# Reading a nanobody interface, one substitution at a time

## The two sequences and the site

The target is a DUF2384 domain-containing protein from Deinococcus, and the chain shown may be a single domain of it. The binder is a nanobody, a one-domain antibody fragment that reaches its target mainly through three loops, CDR1, CDR2 and CDR3.

Target: MNAHAHSQQPQAPRADLARILETEDYSLENIEAVALSLGGRQGADHFLNKRFPELGGRTPEEAVNDGDGEGVMYFLLRF

Starting binder: QVQLQESGGGLVQPGGSLRLSCAASGTISDLLALGWYRQAPGKERELVASILASGITEYAESVEGRFTISRDNVKNTLYLQMNSLKPEDTAMYYCRDILRNSWGQGTQVTVSS

A model of the two together, with the target as the first chain:
Amino acid sequence: MNAHAHSQQPQAPRADLARILETEDYSLENIEAVALSLGGRQGADHFLNKRFPELGGRTPEEAVNDGDGEGVMYFLLRF
Amino acid sequence: QVQLQESGGGLVQPGGSLRLSCAASGTISDLLALGWYRQAPGKERELVASILASGITEYAESVEGRFTISRDNVKNTLYLQMNSLKPEDTAMYYCRDILRNSWGQGTQVTVSS
């Protein structure tokens, strides 16, 4: 362990994002899982609770419920 | 509708290096998640490395520190730099557009004395 901070365990690199994306399941659950992998709990909560012009002023949850989950995932992946 | 073509495979001695390329063509609207996979004889195909359009990368534990995935968004080309090659890296290597589940034809990498 050679962290600059507070006894954090080193993270092993893994292809967790690729495995989630391979499912092609654009549910809110999988969108949250990808968001967690990209930006942790804080980043995911910020993304999921924010309204985006790119989603027509909707939150990701609203857009998923409207059937636009693929669009939400693609938007998330551009960050 | 996207077409993927790998190149750069070959025969190399242990400890050697190879660079694989994957050219994307055809209907290219958005290449958000690309990956390199490999399949050794008698084994299942496995993810080696992936890269998002944002540049975020992930690696299989077995290749971490030895392999580097990269992409050239102007040329729509995906690369895999493979250093410190070992006999266990011997496999057919494939590139993939992960979201569209599109595969290339593969390029053989053989690491042998």

Residues are numbered sequentially along each chain, not by an antibody numbering scheme. Structures and binding effects alike are computed: reasonable guesses from a structure prediction model, not measurements.

In the starting model, the nanobody covered a mostly greasy patch on the target's helices, including L17, A18, L21, L38 and L77, with Y74, E22 and R78 adding polar or charged character and A15 and D16 lying in a loop. From CDR1, binder L32 packed on Y74, L77 and R78. From CDR2, I56 sat on L38, while the E58 side chain hydrogen-bonded to the backbone of D16 and L17. From CDR3, R96 formed a salt bridge with E22, I98 lay against L21 and E22, L99 covered L21, Y74 and L77, and R100 hydrogen-bonded to Y74. Two framework residues helped: Y37 hydrogen-bonded to E22, and L47 packed on A15 and A18.

Each variant below is compared with the baseline, meaning the best design up to that point.

## CDR2 and the tip of CDR3

The variant with I to T at position 56 (CDR2) and R to N at position 100 (CDR3), set against the baseline, was predicted to be a far weaker binder of the target. In the baseline, I56 packed on L38 and R100 hydrogen-bonded to Y74. The model found no dependable placement for the variant, so its new contacts cannot be described. Threonine is more polar than isoleucine and asparagine is shorter than arginine, so both anchors may have suffered. The baseline stayed as it was.

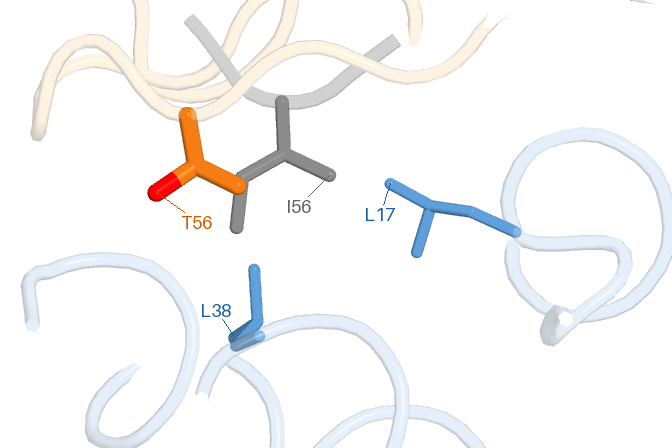
Close-up of I to T at position 56, with the old side chain in gray, the new one in orange and target residues L17 and L38 in blue. Here and below, any dashes link polar atoms that lie close in one sampled model; some don't hold up in repeat predictions, and the text doesn't count them.

The complex between the target and the variant with I to T at position 28 (CDR1) and L to F at position 99 (CDR3) was predicted to bind more tightly than the baseline. Position 28 had no steady target contact before or after. At position 99, leucine had packed on L21, Y74 and L77; phenylalanine covered Y26, M73, Y74 and L77. Binder D30 also came to pack on Y74, while I98 lost its contact with E22. The broad aromatic ring probably suited this greasy surface, though the pair was tested together. Both T28 and F99 entered the baseline.

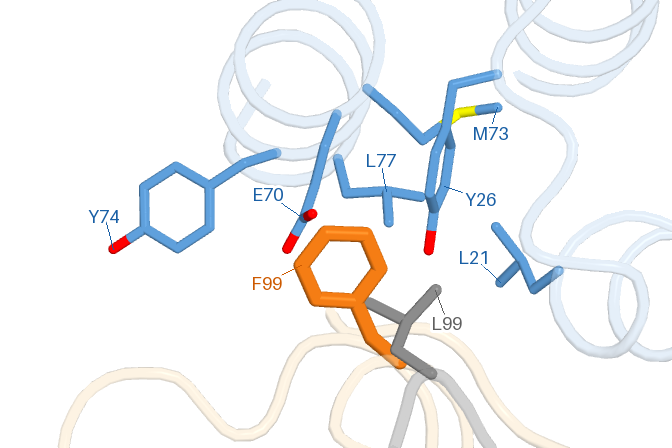
Close-up of L to F at position 99, beside target residues L21, Y26, E70, M73, Y74 and L77.

## CDR1 and its neighbors

In the variant with L to G at position 32 (CDR1) and A to G at position 53 (CDR2), the bond with the target was predicted to be far weaker than in the baseline. L32 had packed on Y74, L77 and R78, whereas A53 only grazed L77. Glycine has no side chain to fill the space L32 occupied, which is a likely reason that the model could no longer settle on a pose. Neither substitution was kept.

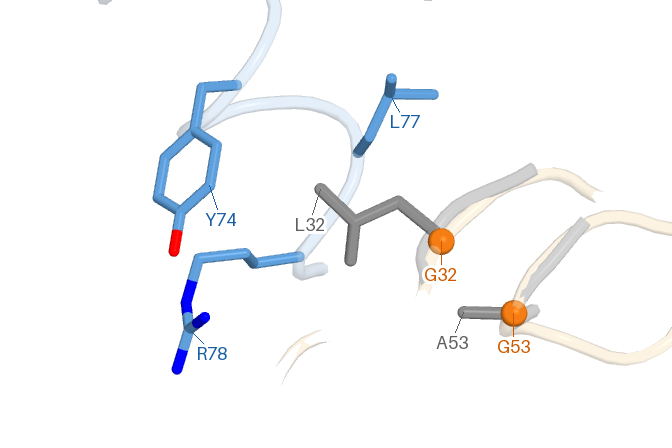
Close-up of L to G at position 32 and A to G at position 53, laid onto the baseline's pose near target residues Y74, L77 and R78.

The affinity conferred by D to K at position 30 (CDR1) with I to M at position 98 (CDR3) was predicted to trail that of the baseline by a wide margin. D30 had hydrogen-bonded to Y74, and I98 had packed on L21. Lysine reverses the charge at position 30, in a region that also holds the target's positive R78, so repulsion may have contributed. No trustworthy pose emerged to show what methionine did, and the baseline was unchanged.

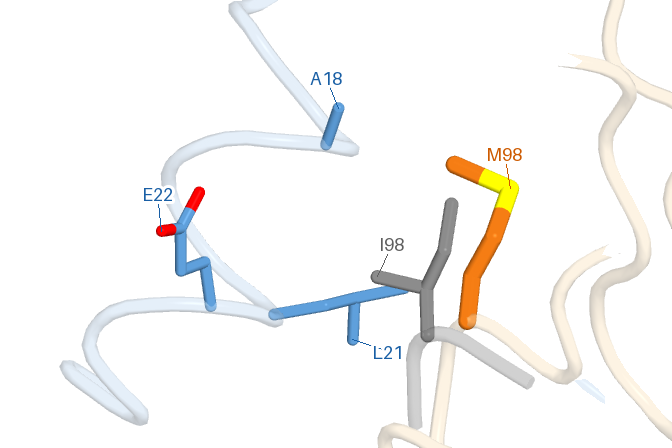
Close-up of I to M at position 98, beside target residues A18, L21 and E22.

In the event of D to R at position 30 (CDR1) and F to Y at position 99 (CDR3), affinity for the target would probably decrease sharply. The first substitution again replaced the acid that bonded to Y74 with a positive charge. The second added a polar hydroxyl to a ring packed against Y26, M73, Y74 and L77. Either could have hurt, and the pair cannot separate them; the variant's own contacts stayed unresolved. The baseline kept D30 and F99.

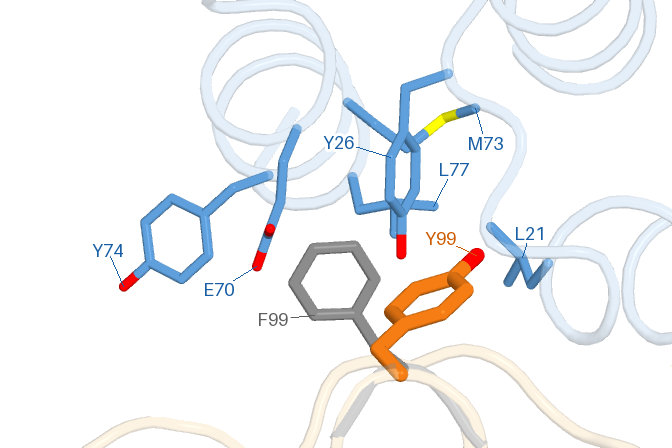
Close-up of F to Y at position 99, laid onto the baseline's pose near target residues L21, Y26, E70, M73, Y74 and L77.

For the binder in complex with the target, L to S at position 32 (CDR1) together with S to L at position 50 (CDR2) was predicted to be a strongly affinity-reducing change. L32 still held its place on Y74, L77 and R78, while S50 made only slight contact with A18. Serine is small and polar, a poor substitute for leucine on a greasy surface, and that may account for much of the loss. With no reliable pose, the effect of L50 remains unknown. The baseline carried on unaltered.

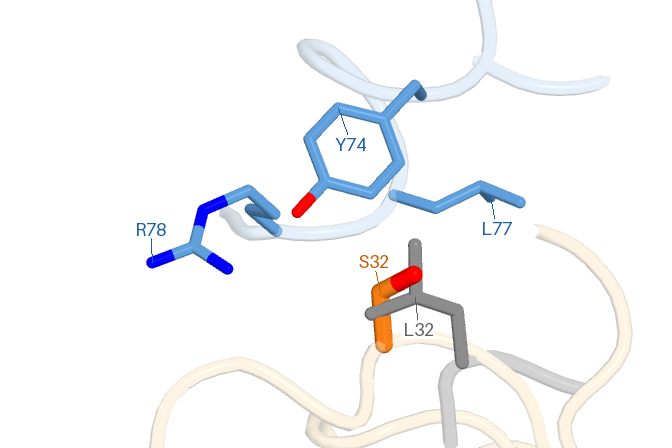
Close-up of L to S at position 32, beside target residues Y74, L77 and R78.

## The middle of CDR2, with CDR1 and CDR3

The variant with L to A at position 52 and A to V at position 53, both in CDR2, set against the baseline, was predicted to be a far weaker binder of the target. L52 had packed on L17, and A53 had lightly touched L77. Alanine is much smaller than leucine, so lost contact with L17 is a plausible cause, but the model offered no firm pose to confirm it. Both substitutions were dropped.

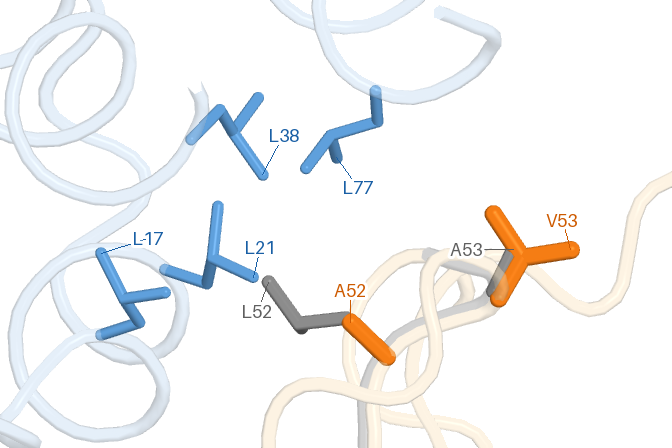
Close-up of L to A at position 52 and A to V at position 53, laid onto the baseline's pose near target residues L17, L21, L38 and L77.

The complex between the target and the variant with A to V at position 33 (CDR1) and F to L at position 99 (CDR3) was predicted to bind less tightly than the baseline. Here the pose was clear, but shifted. V33 gained packing on L21 and L77, and L99 packed on L21, Y74 and L77, giving up Y26 and M73. D30 no longer packed on Y74, and L32 let go of L77 and R78. The smaller, non-aromatic side chain at position 99 may have cost more than V33 gained. F99 and A33 stayed.

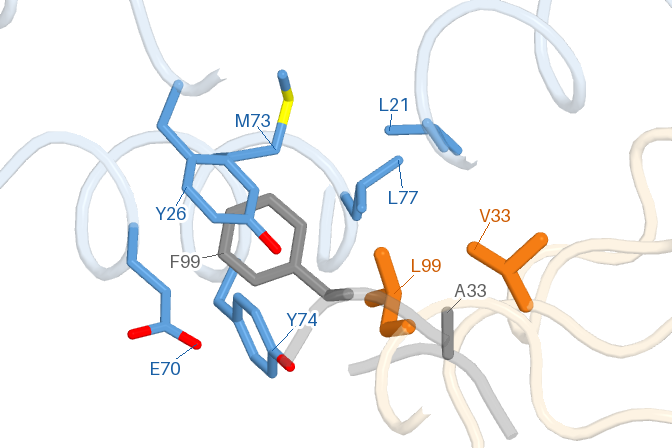
Close-up of A to V at position 33 and F to L at position 99, beside target residues L21, Y26, E70, M73, Y74 and L77.

In the variant with L to R at position 52 (CDR2) and F to Y at position 99 (CDR3), the bond with the target was predicted to be far weaker than in the baseline. L52 had rested on greasy L17, a poor neighbor for arginine's charge, which is one likely source of the loss. Tyrosine at position 99 may have added to it, but no dependable pose was available to tell. The baseline did not change.

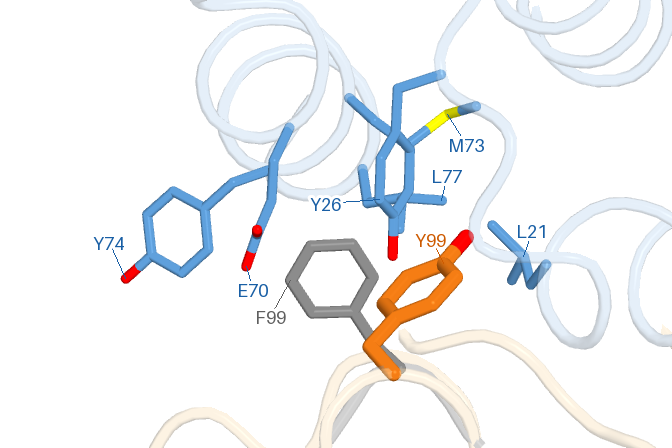
Close-up of F to Y at position 99, laid onto the baseline's pose near target residues L21, Y26, E70, M73, Y74 and L77.

The affinity conferred by D to G at position 30 with L to I at position 32, both in CDR1, was predicted to trail that of the baseline by a wide margin. Glycine cannot replace the side-chain hydrogen bond from D30 to Y74, which probably mattered. Isoleucine is as greasy as leucine but differently shaped, and whether it still fitted against Y74, L77 and R78 could not be seen, because the predicted placement was unreliable. D30 and L32 remained.

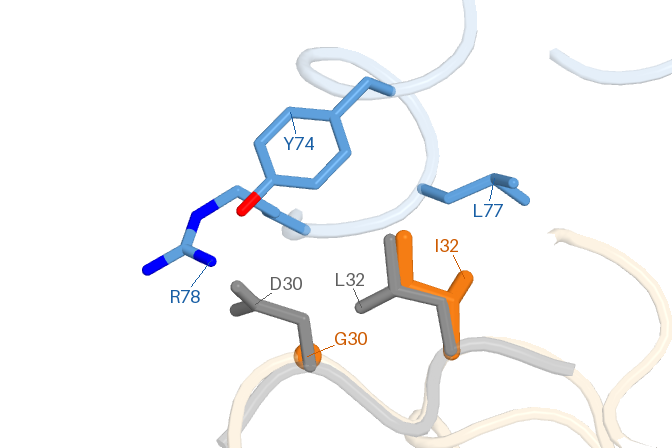
Close-up of D to G at position 30 and L to I at position 32, laid onto the baseline's pose near target residues Y74, L77 and R78.

## Where CDR2 and CDR3 meet L77

In the event of A to R at position 53 (CDR2) and F to W at position 99 (CDR3), affinity for the target would probably increase. W99 packed on L21 and E70 as well as Y26, M73, Y74 and L77, and binder L52 gained contact with L77. On the other side of the ledger, R53 placed a positive charge close to the target's R78, and L32 lost its packing on R78. The larger aromatic surface of tryptophan is the likelier source of the gain, though the pair does not prove it. Both R53 and W99 joined the baseline.

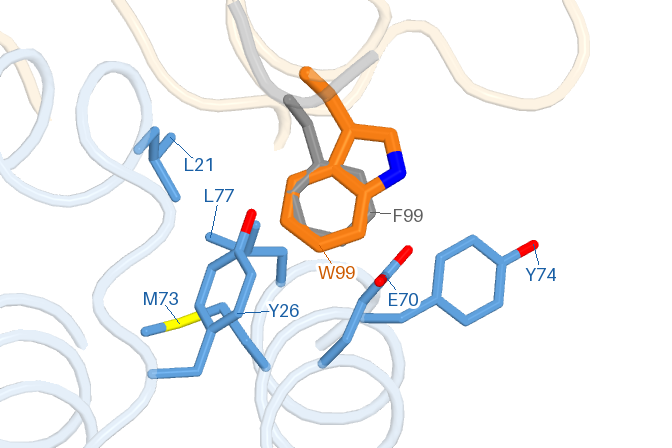
Close-up of F to W at position 99, beside target residues L21, Y26, E70, M73, Y74 and L77.

For the binder in complex with the target, A to V at position 33 (CDR1) together with I to F at position 56 (CDR2) was predicted to be a strongly affinity-reducing change. Yet V33 gained packing on L21 and L77, F56 packed on S37 and L38 where I56 had made only light contact, and L52 reached L38. One loss stood out: the hydrogen bond from the E58 side chain to the backbone of A18. That may have contributed, but the contacts do not fully explain so large a drop. The baseline was left alone.

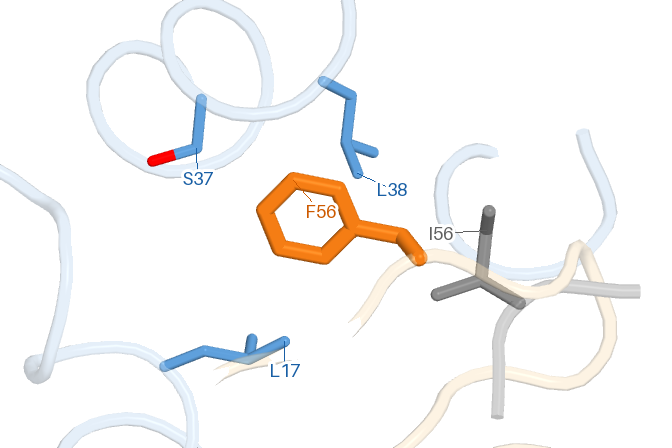
Close-up of I to F at position 56, beside target residues L17, S37 and L38.

The variant with L to V at position 32 (CDR1) and W to N at position 99 (CDR3), set against the baseline, was predicted to be a far weaker binder of the target. L32 had packed on Y74 and L77, next to the wide patch covered by W99. Asparagine is small and polar, so it could not supply tryptophan's greasy surface, a probable cause of the loss. Valine is also smaller than leucine, and without a settled pose its share is unclear. L32 and W99 stayed.

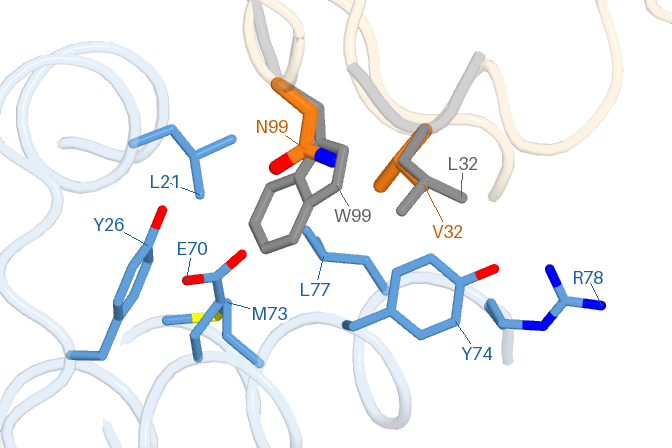
Close-up of L to V at position 32 and W to N at position 99, laid onto the baseline's pose near target residues L21, Y26, E70, M73, Y74, L77 and R78.

## Charged positions and the edge of CDR2

The complex between the target and the variant with E to L at position 58 (CDR2) and R to V at position 100 (CDR3) was predicted to bind far less tightly than the baseline. The E58 side chain had hydrogen-bonded to the backbone of L17 and A18; R100 by now had only slight contact with Y74. Leucine's side chain cannot form hydrogen bonds, which offers a likely reason, although the variant's pose was too uncertain to check. Neither substitution was adopted.

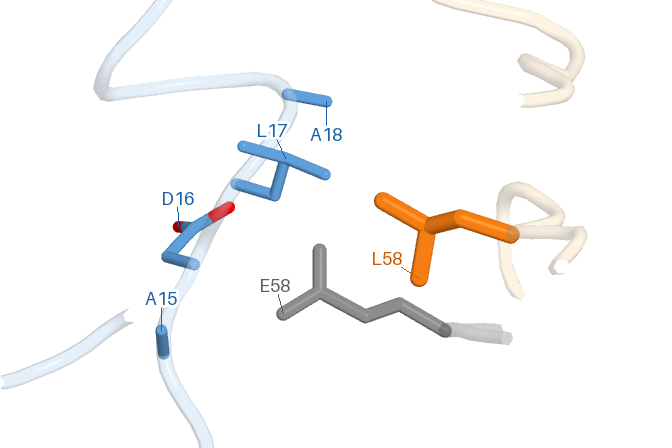
Close-up of E to L at position 58, beside target residues A15, D16, L17 and A18.

In the variant with I to A at position 56 (CDR2) and I to T at position 98 (CDR3), the bond with the target was predicted to be far weaker than in the baseline. I56 had lightly touched L17, S37 and L38, and I98 had packed on L21. Alanine is smaller and threonine more polar, so greasy contact was probably lost at one or both places. The model gave no convincing pose, and both isoleucines were retained.

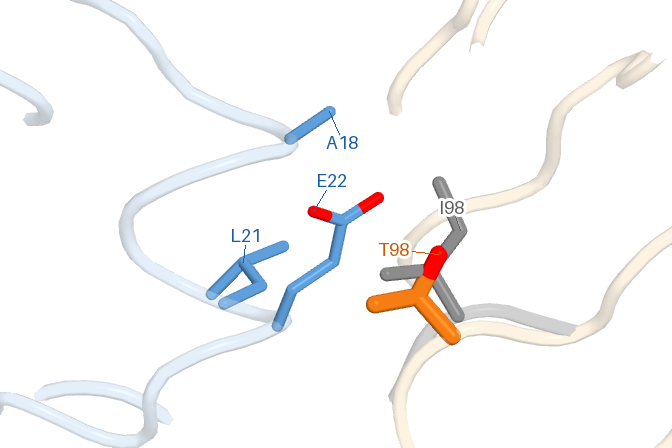
Close-up of I to T at position 98, laid onto the baseline's pose near target residues A18, L21 and E22.

The affinity conferred by S to P at position 54 (CDR2) with R to F at position 96 (CDR3) was predicted to trail that of the baseline by a wide margin. R96 had held a salt bridge with E22, which uncharged phenylalanine cannot form; this is the more obvious loss. S54 had merely brushed L38 and F79, and the effect of proline there could not be judged without a reliable pose. The baseline stood.

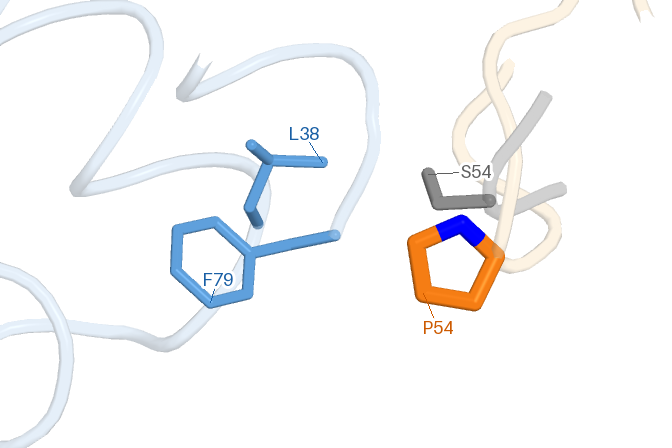
Close-up of S to P at position 54, laid onto the baseline's pose near target residues L38 and F79.

In the event of S to F at position 50 and S to W at position 54, both in CDR2, affinity for the target would probably decrease. The contacts alone suggest otherwise: F50 packed on L17, A18 and L21, while W54 packed on F79 and its side chain hydrogen-bonded to that residue's backbone. Fitting two bulky rings may have carried a cost elsewhere, but the contacts do not show one. Both serines were kept.

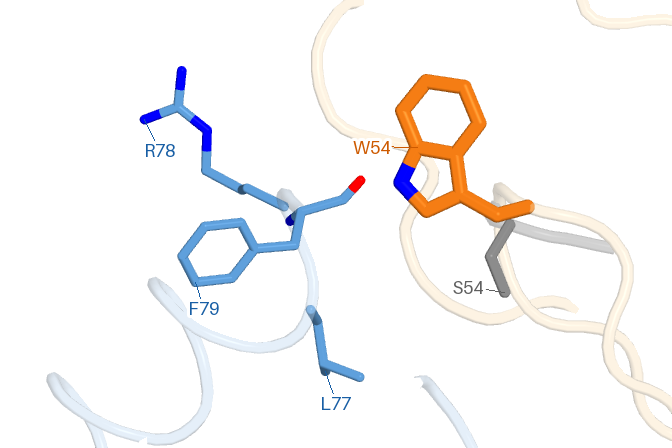
Close-up of S to W at position 54, with the baseline binder laid onto the new pose near target residues L77, R78 and F79.

For the binder in complex with the target, R to Y at position 53 together with I to L at position 56, both in CDR2, was predicted to be an affinity-enhancing change. Y53 packed on R78, where R53 had set like charge near like. L56 packed on L17, S37 and L38, which I56 had only lightly touched. Relief of the charge clash and better greasy contact are both plausible reasons, and the pair cannot rank them. Y53 and L56 were carried forward.

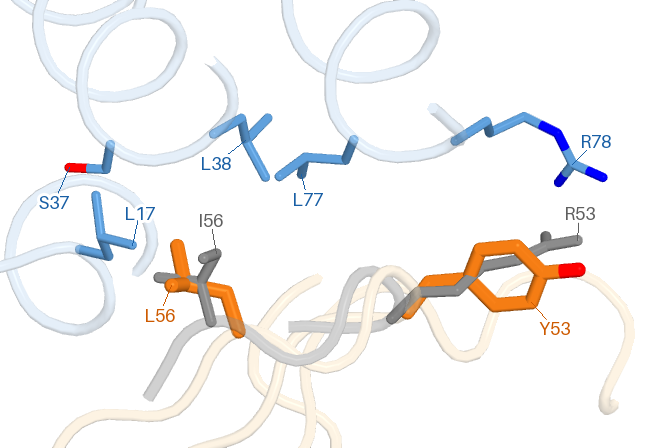
Close-up of R to Y at position 53 and I to L at position 56, beside target residues L17, S37, L38, L77 and R78.

## The finished complex

That last variant was the overall best, and its affinity was predicted to be far stronger than that of the starting binder. It differs from the start by T28, Y53, L56 and W99.

Final binder: QVQLQESGGGLVQPGGSLRLSCAASGTTSDLLALGWYRQAPGKERELVASILYSGLTEYAESVEGRFTISRDNVKNTLYLQMNSLKPEDTAMYYCRDIWRNSWGQGTQVTVSS

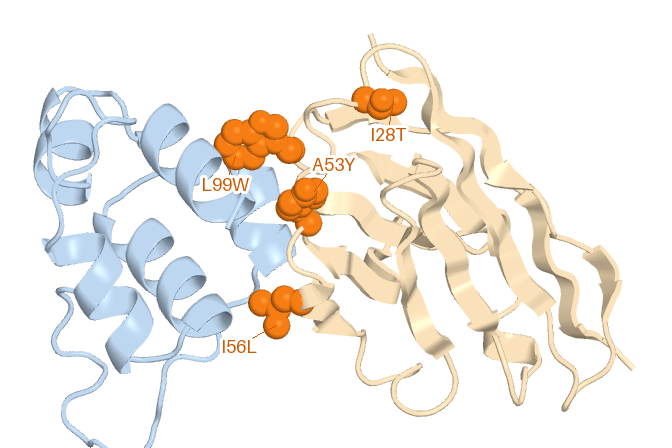
The whole final complex, with the target in pale blue, the binder in pale orange and the side chains that differ from the start as orange spheres.

## What this target wants from a binder

The predictions favor a large, nonpolar aromatic at position 99, over the target's Y26, M73, Y74 and L77. Phenylalanine and then tryptophan appeared in improved designs, while leucine, asparagine and tyrosine appeared in weaker ones. Tyrosine's case is the least certain, since each time it came with a disruptive-looking partner.

Around that anchor, leucine is favored at positions 32 and 52, and isoleucine at 98, to meet the greasy surface. At position 56, leucine did best, while threonine, alanine and even bulky phenylalanine accompanied large losses. At position 53, tyrosine beside R78 looks preferable to another positive charge.

The polar positions appear to need specific partners. D30 hydrogen-bonds to Y74 and, in the final model, forms a salt bridge with R78; lysine, arginine and glycine there all came with large predicted losses. E58 suits the backbone of L17 and A18, and R96 pairs with E22.

What the predictions advise against is shrinking the greasy anchors, placing positive charge at position 30, or removing the charges at positions 58 and 96. They also caution that added contacts do not guarantee tighter predicted binding, as the bulky substitutions at positions 50 and 54 showed. Because every variant changed two positions at once, these lessons are well-supported guesses about single residues, not isolated effects.